A single leucine, exposed on a helix among other hydrophobic side chains, is the landmark of this site on a nucleotidyltransferase domain-containing protein from Methanofollis. The starting design, a 70-residue minibinder, gathers five side chains around it.

Target: METAAEAWPHVVGPLADHPAVLAIVLFGSTATGNRRPFSDIDLCIIASRPLQREEKEDLFSNSAPGFDLSLFQDLPLIIQYRVFRDGKVLFCRDEMQLQRLKGRTISRYLDFSHILRRCSERVLGECHARS

Starting binder: PSYLDRFLEEESEEELRFYLRVMRAILANDDPGLSRFFARGFGFDVDERSDAEVRESVRFLARRYEARLA

This is the structural model for those sequences.
């Protein structure tokens, strides 16, 4: 069981108090050290279950200037993969559940990337044959 | 900035060029199945959109990637 670093407790604390929040992950340029001046800090909220509209609105009411909040379940697969690849976990309620989600996400991304690579090779070959 | 803007700024040039190659191949061959598969991975709601709408989304993304790599 690992305790996330207590970065920005005035934003992370209220988010972590919501019982449906499984984890909060810092991602984007701030996590990789490539942050540009004055860019927002990207925080990804990972829920343990699907959220209703009112619950999402409540969570996002905790936004603060300088922060950009995202819900993991609403992110595209390519971004979900980046969250786990490059992100830094600031809070986690259930490490086992988080690791299972991470595994599924990485597996889905690798399948996606492999299929795109194979299909682009076939499409380019077929394009030449058809012209 | 929007999702797309942040992704374009933060993704490696190598990965941007990979995705641009894929999008150009899709557009050159007009493959609706591959277009939908690609667009779904980028978060587009392909289930509610026609083949033409999905194709235009791929074209939009390709133009954004070209601008970022210029």
């Amino acid at each position: 069981m690992e305790t996330a670093a207590e970065a920005w407790p005035h934003v992370v604390g209220p988010l972590a108090d919501h019982p449906a929040v499984l984890a909060i992950v810092l991602f984007g340029s701030t996590a990789t050290g490539n942050r540009r001046p004055f860019s927002d800090i990207d925080l990804c909220i990972i829920a343990s279950r699907p959220l209703q509209r009112e619950e999402k609105e409540d969570l996002f009411s905790n936004s603060a200037p300088g922060f950009d909040l995202s819900l993991f379940q609403d992110l595209p697969l390519i971004i979900q993969y980046r969250v786990f690849r490059d992100g830094k976990v600031l809070f986690c309620r259930d490490e086992m559940q988080l690791q299972r989600l991470k595994g599924r996400t990485i597996s889905r991304y690798l399948d996606f990337s492999h299929i795109l690579r194979r299909c682009s090779e076939r499409v380019l070959g077929e394009c030449h044959a058809r012209s | 900035p929007s999702y797309l803007d942040r992704f374009l700024e933060e993704e490696s040039e190598e990965e941007l060029r990979f995705y641009l190659r894929v999008m150009r191949a899709i557009l050159a061959n007009d493959d609706p199945g591959l277009s939908r598969f690609f667009a779904r991975g980028f978060g587009f709601d392909v289930d509610e959109r026609s083949d033409a709408e999905v194709r235009e989304s791929v074209r939009f993304l390709a133009r954004r990637y070209e601008a970022r790599l210029a």

That leucine is the target's L116. Binder helices 2 and 3 cover it and its neighbors, while helix 1 reaches a more polar patch around target D42. The structures here are models, so every effect on binding is a prediction.

## Step 1: V22→T

V22→T on this binder is predicted to make binding much looser. V22, in helix 2, rests against target L116, and with threonine no reliable pose emerges. The two side chains are nearly the same shape, so the likely cost is burying a hydroxyl against leucine.

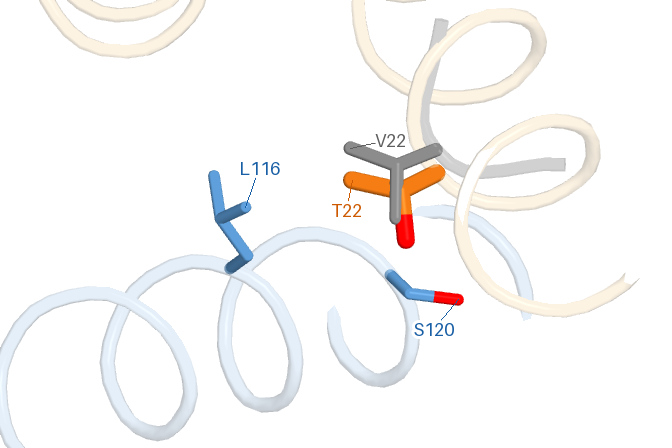
V22→T beside target L116 and S120, with the old side chain gray, the new one orange and target residues blue. These views use one predicted model apiece and draw its polar contacts as dashes; some don't hold up in repeat predictions, and the text doesn't count them.

## Step 2: E15→Q and F37→H

Together, E15→Q and F37→H are a predicted setback. In helix 2, glutamine gives up the salt bridge to target R85 and only grazes Y109. In helix 3, histidine keeps target F112 and I115 but loses L116, placing a polar ring on a greasy surface. Either could be responsible, and a new hydrogen bond from binder Y3 to target S70 does not compensate.

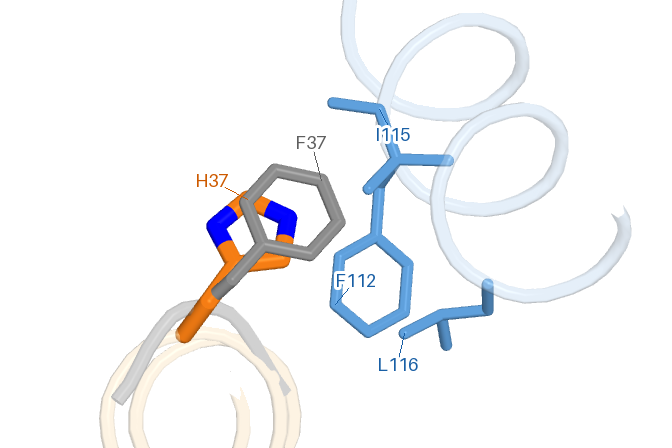
F37→H with target F112, I115 and L116.

## Step 3: R6→K and E15→D

Predicted affinity after R6→K and E15→D is reduced. Lysine, in helix 1, keeps both salt bridges to target D42 and D68, though not arginine's packing against them. Aspartate keeps the charge at position 15 but seems too short to reach target R85.

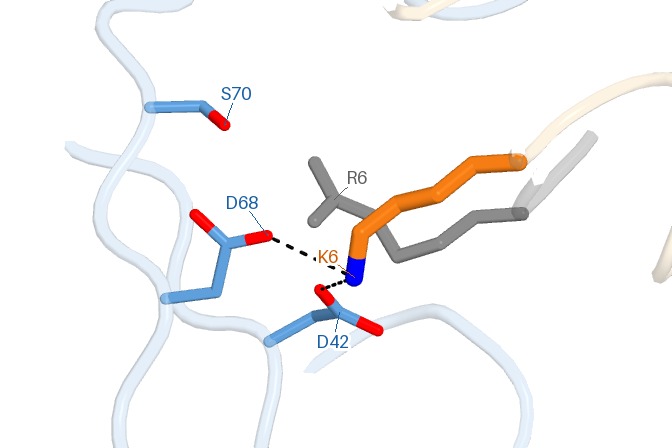
R6→K with target D42, D68 and S70.

## Step 4: Y3→W and F18→A

Pairing Y3→W with F18→A weakens modeled binding. Tryptophan lies on target P76 and I79, just as tyrosine does. Alanine, however, gives up the contacts F18 makes from helix 2 with target L116 and R117, which makes it the likelier cause.

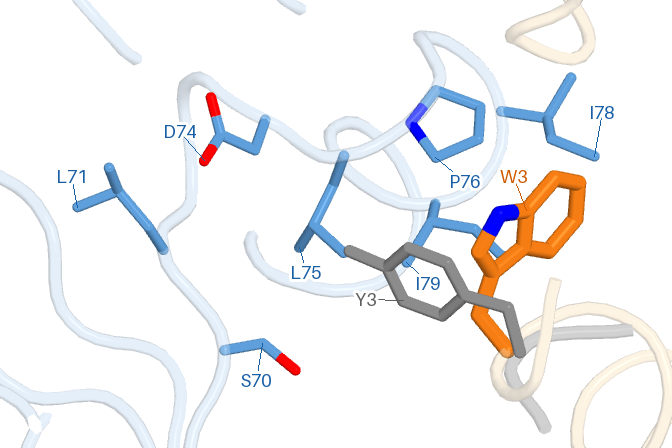
Y3→W with nearby target residues, including P76 and I79.

## Step 5: R6→Q

With R6→Q, predicted binding is about level with the best design so far, and the mutation is not kept. Two salt bridges, to target D42 and D68, give way to one hydrogen bond with D42. Those charge pairs apparently add little, which points toward E15→D as the trouble in step 3.

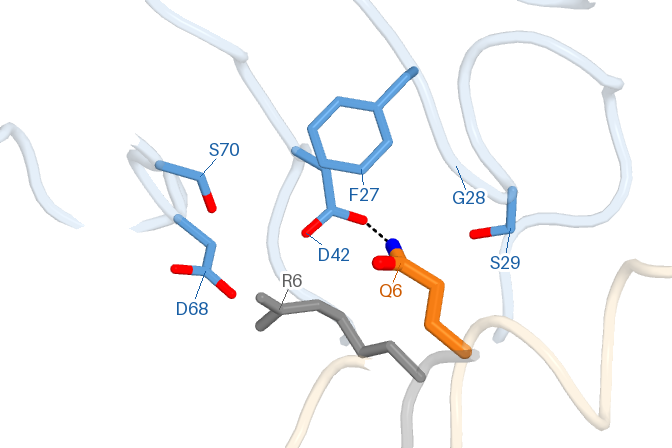
R6→Q with the target patch around D42 and D68.

## Step 6: E10→L and E15→R

The binder carrying E10→L and E15→R is predicted to be far weaker, and its placement is uncertain. E10, in helix 1, sits on target G28 and S29 and hydrogen-bonds to the S29 backbone, which a leucine side chain cannot do. Arginine at 15 would also face target R85 with a like charge.

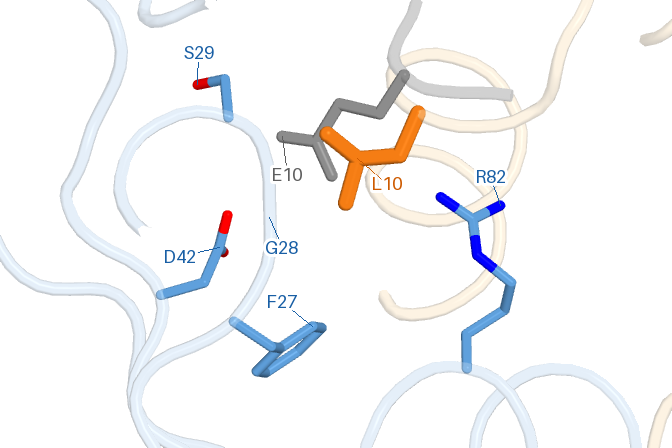
E10→L with target G28, S29, D42 and R82.

## Step 7: Y19→P

With Y19→P, the binder is expected to hold the target much more loosely. Y19 hydrogen-bonds to target Y109 and leans on L116, while the variant has no dependable pose. Proline removes both the ring and the hydroxyl, and probably distorts helix 2 as well.

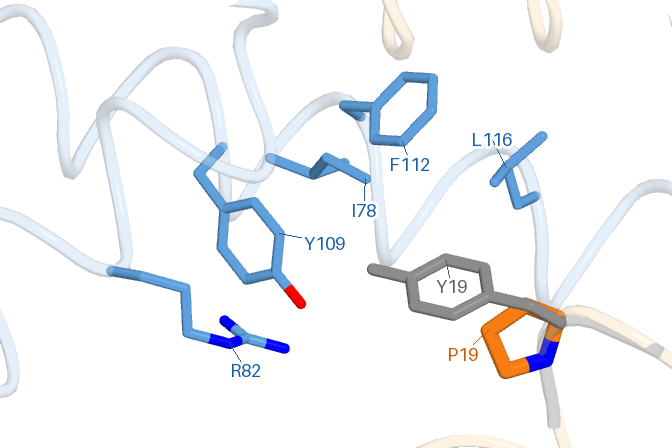
Y19→P, laid onto the earlier pose, with target Y109, F112 and L116.

## Step 8: Y3→L and R6→Q

Y3→L with R6→Q amounts to a neutral change in the prediction, and neither is kept. Leucine leaves target P76 and I79 for F27, while glutamine again hydrogen-bonds to D42. Since R6→Q alone is also neutral, position 3 seems able to trade one hydrophobic contact for another.

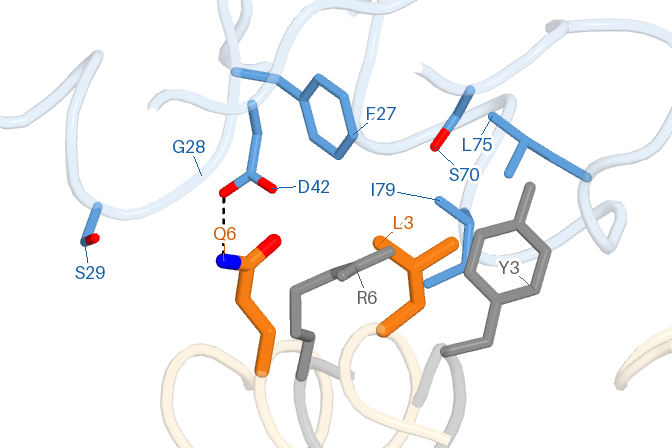
Y3→L and R6→Q with target F27, D42 and I79.

## Step 9: F7→L and F37→H

Computed affinity falls after F7→L and F37→H. Leucine in helix 1 still meets target I78 and I79, and histidine again misses L116. Binder R21 picks up target L124, but binder E11 loses its salt bridge to target R82. Histidine is common to this decline and that of step 2, which is suggestive, though it is never tested alone.

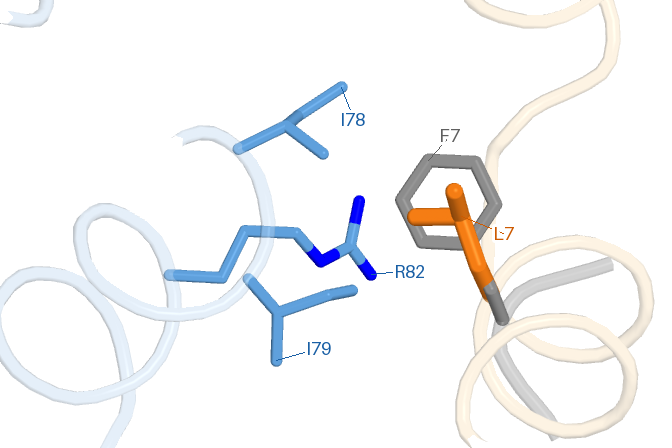
F7→L with target I78, I79 and R82.

## Step 10: F38→L

F38→L strengthens predicted binding, and this becomes the best design so far. Both side chains touch target L116 from helix 3, so the contacts do not explain the gain. Perhaps the smaller leucine fits more comfortably in this crowded spot.

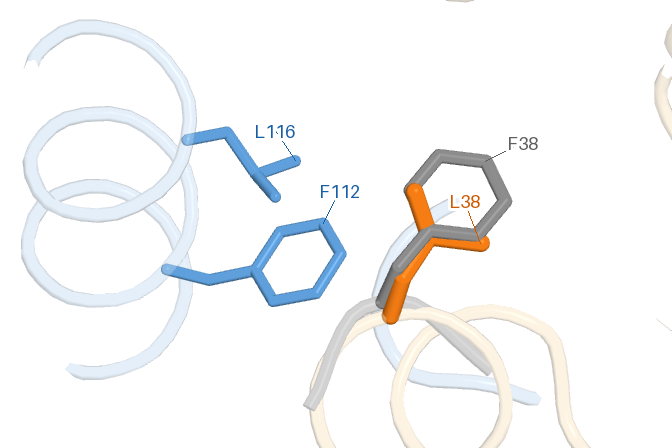
F38→L with target F112 and L116.

## Step 11: F18→L and V22→W

F18→L and V22→W send predicted binding sharply down. The binder shifts: position 18 leaves target R117 and merely brushes L116, C119, S120 and V123, while position 22 goes from L116 and S120 to F112 and L116. Tryptophan is plausibly too bulky for the space valine occupies.

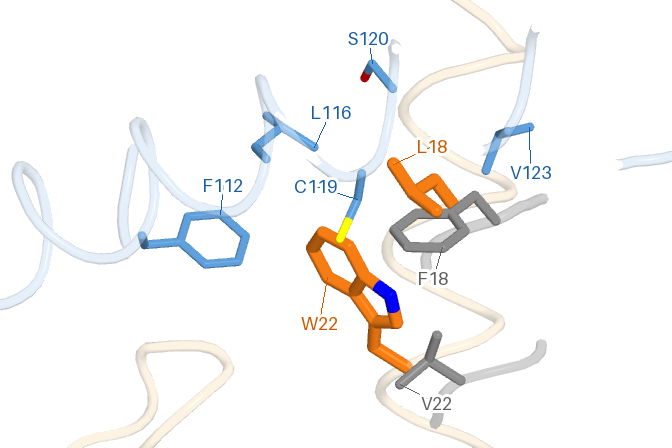
F18→L and V22→W, with the old binder laid onto the new pose, near target F112, L116 and S120.

## Step 12: E10→D and E11→K

With E10→D and E11→K, the modeled binder is much weaker than the best design so far. In that design both glutamates pair with target R82, E10 also holds G28 and S29, and E11 reaches R85 from its loop. The variant sits differently, with neither position in steady contact. Lysine facing two arginines is probably repelled, and aspartate may lack the reach.

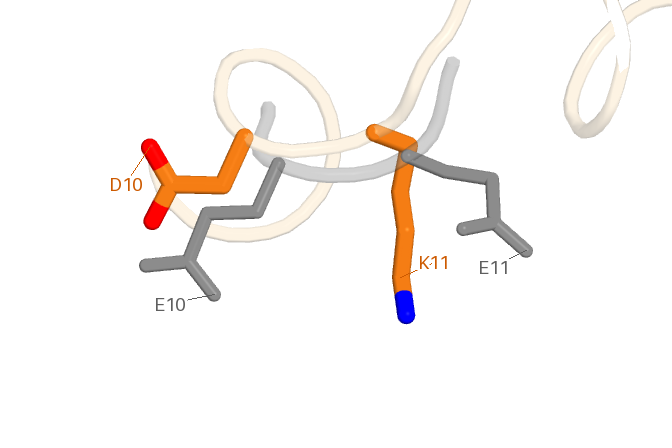
E10→D and E11→K, with the old binder laid onto the new pose and no target residue close enough to draw.

## Step 13: N29→I

N29→I is predicted to loosen binding greatly. Binder N29, in helix 2, touches target V123, and isoleucine leaves no trustworthy pose. A hydrophobic side chain ought to suit valine, so the contact offers no explanation. Asparagine may instead help shape the binder's own helix.

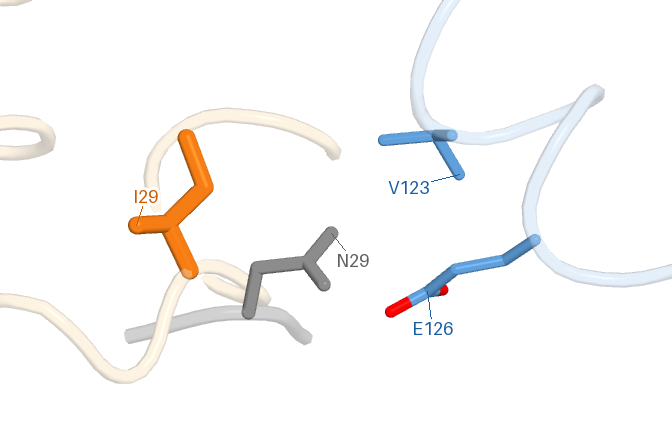
N29→I, laid onto the earlier pose, with target V123 and E126.

## Step 14: F37→W and F42→A

F37→W with F42→A is a large predicted setback, with no convincing pose. Both belong to helix 3, where F37 covers target F112, I115 and L116, and F42 covers I78 and F112. Tryptophan may crowd one spot while alanine leaves the other hollow.

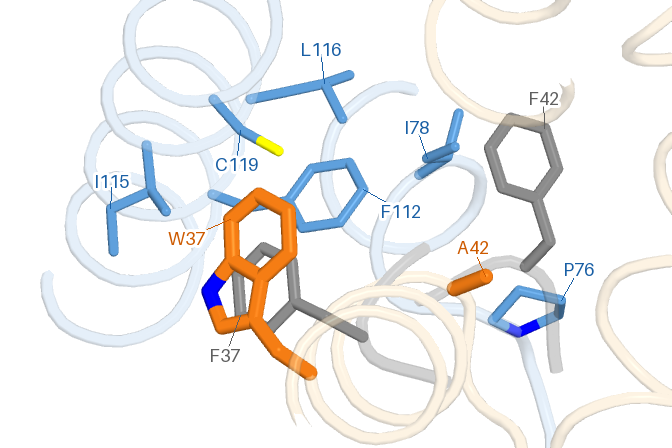
F37→W and F42→A with target I78, F112, I115 and L116.

## Step 15: E10→Q and Y65→F

Predicted affinity improves after E10→Q and Y65→F, and both are carried forward. Glutamine stays on target G28 and S29, without the backbone hydrogen bond or the R82 salt bridge. Losing the charge may ease repulsion from target D42, which lies close to E10 in the starting model. Position 65, in helix 4, makes no steady target contact either way but could affect the fold, so the credit cannot be assigned.

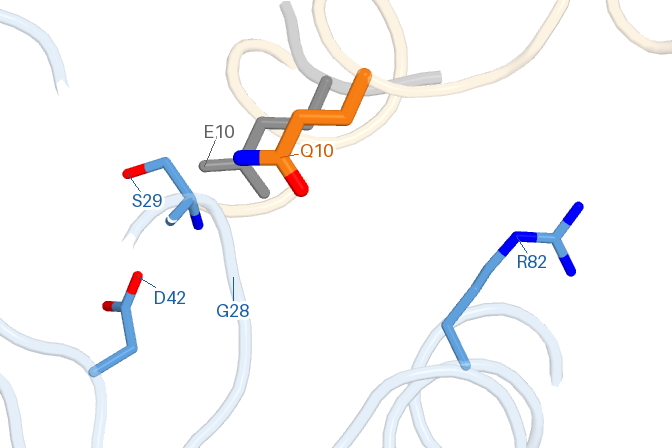
E10→Q with target G28, S29, D42 and R82.

## Step 16: V22→A and F37→L

V22→A and F37→L together tighten modeled binding, giving a new best design so far. Alanine keeps target L116 and adds a backbone hydrogen bond to S120, while binder A25 gains target C119, as though helix 2 settles closer. Leucine keeps target F112 and I115 but loses L116, just as histidine does, so histidine's polarity now looks more suspect than that missing contact.

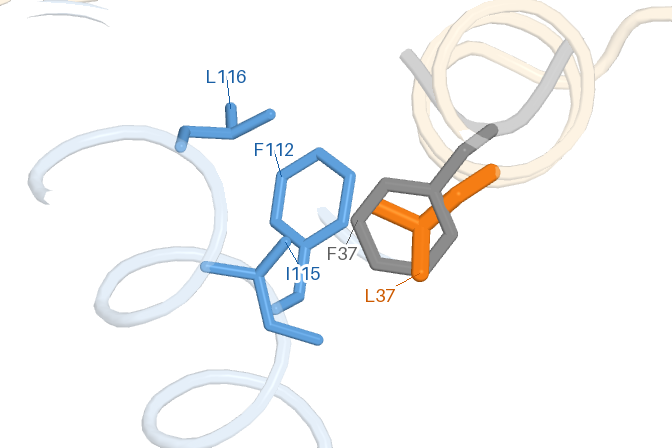
F37→L with target F112, I115 and L116.

## Step 17: N29→I and R49→F

With N29→I and R49→F, predicted binding drops far below the best design so far, and the pose is unreliable. Binder N29 now only skims target V123, and R49, in a loop, has no steady target contact. The contacts explain little, but N29→I alone does similar damage in step 13.

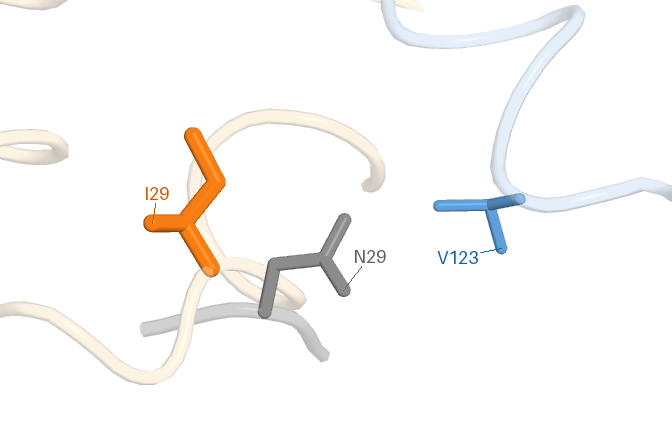
N29→I, laid onto the earlier pose, with target V123.

## Step 18: A22→Q and G41→S

The binder with A22→Q and G41→S is computed to be far weaker, and it adopts another pose. Position 22 abandons target L116 and S120 to lie on L77 and F112, hydrogen-bonding to the L77 backbone. Position 41, in helix 3, swaps backbone hydrogen bonds with target L77 and I78 for packing and a hydrogen bond to Y109. Both original sites probably lack room for larger side chains.

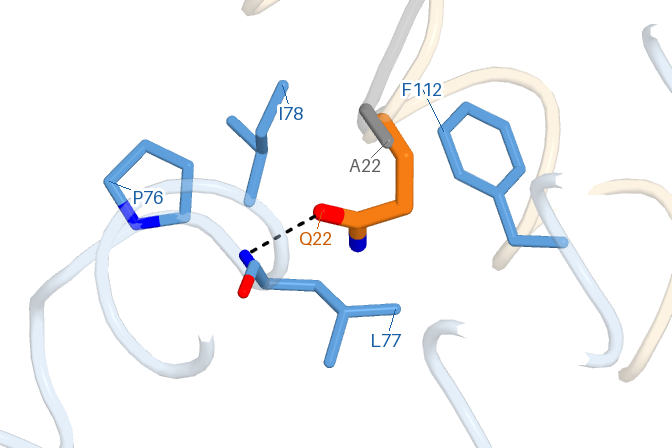
A22→Q, with the old binder laid onto the new pose, near target P76, L77, I78 and F112.

## What the predictions favor

The best design overall comes from step 16 and carries E10→Q, V22→A, F37→L, F38→L and Y65→F. It is predicted to bind far better than the start, with a confidently modeled interface.

Final binder: PSYLDRFLEQESEEELRFYLRAMRAILANDDPGLSRLLARGFGFDVDERSDAEVRESVRFLARRFEARLA

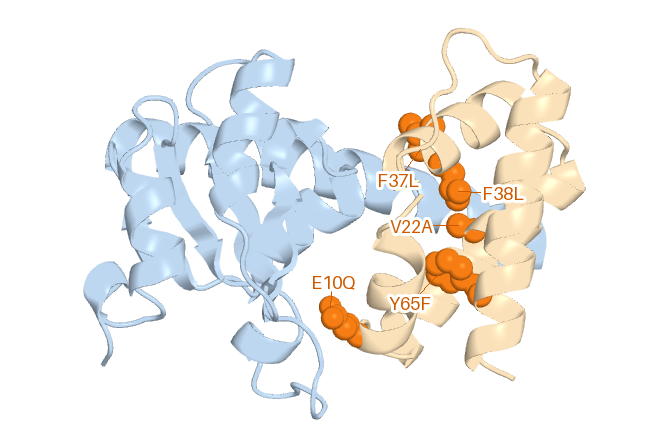
The final complex, with the target pale blue, the binder pale orange and the side chains that differ from the start as orange spheres.

The predictions favor a close, compact hydrophobic fit over target F112, I115 and L116. On the binder, that means a small nonpolar residue at 22 and leucines at 37 and 38, with aromatics retained at 18 and 19. Binder F7 and F42 cover target I78, and G41 lets the backbone hydrogen-bond to target L77 and I78.

On the polar side, the favored design has glutamine at 10 and glutamate at 11, facing target R82 and R85. Binder positions 3 and 6 tolerate some variation. The models argue against polar or bulky residues at 22, proline at 19 and isoleucine at 29. On the less certain evidence of paired mutations, they also discourage histidine at 37, alanine at 18 or 42, a side chain at 41, and positive charge at 11 or 15.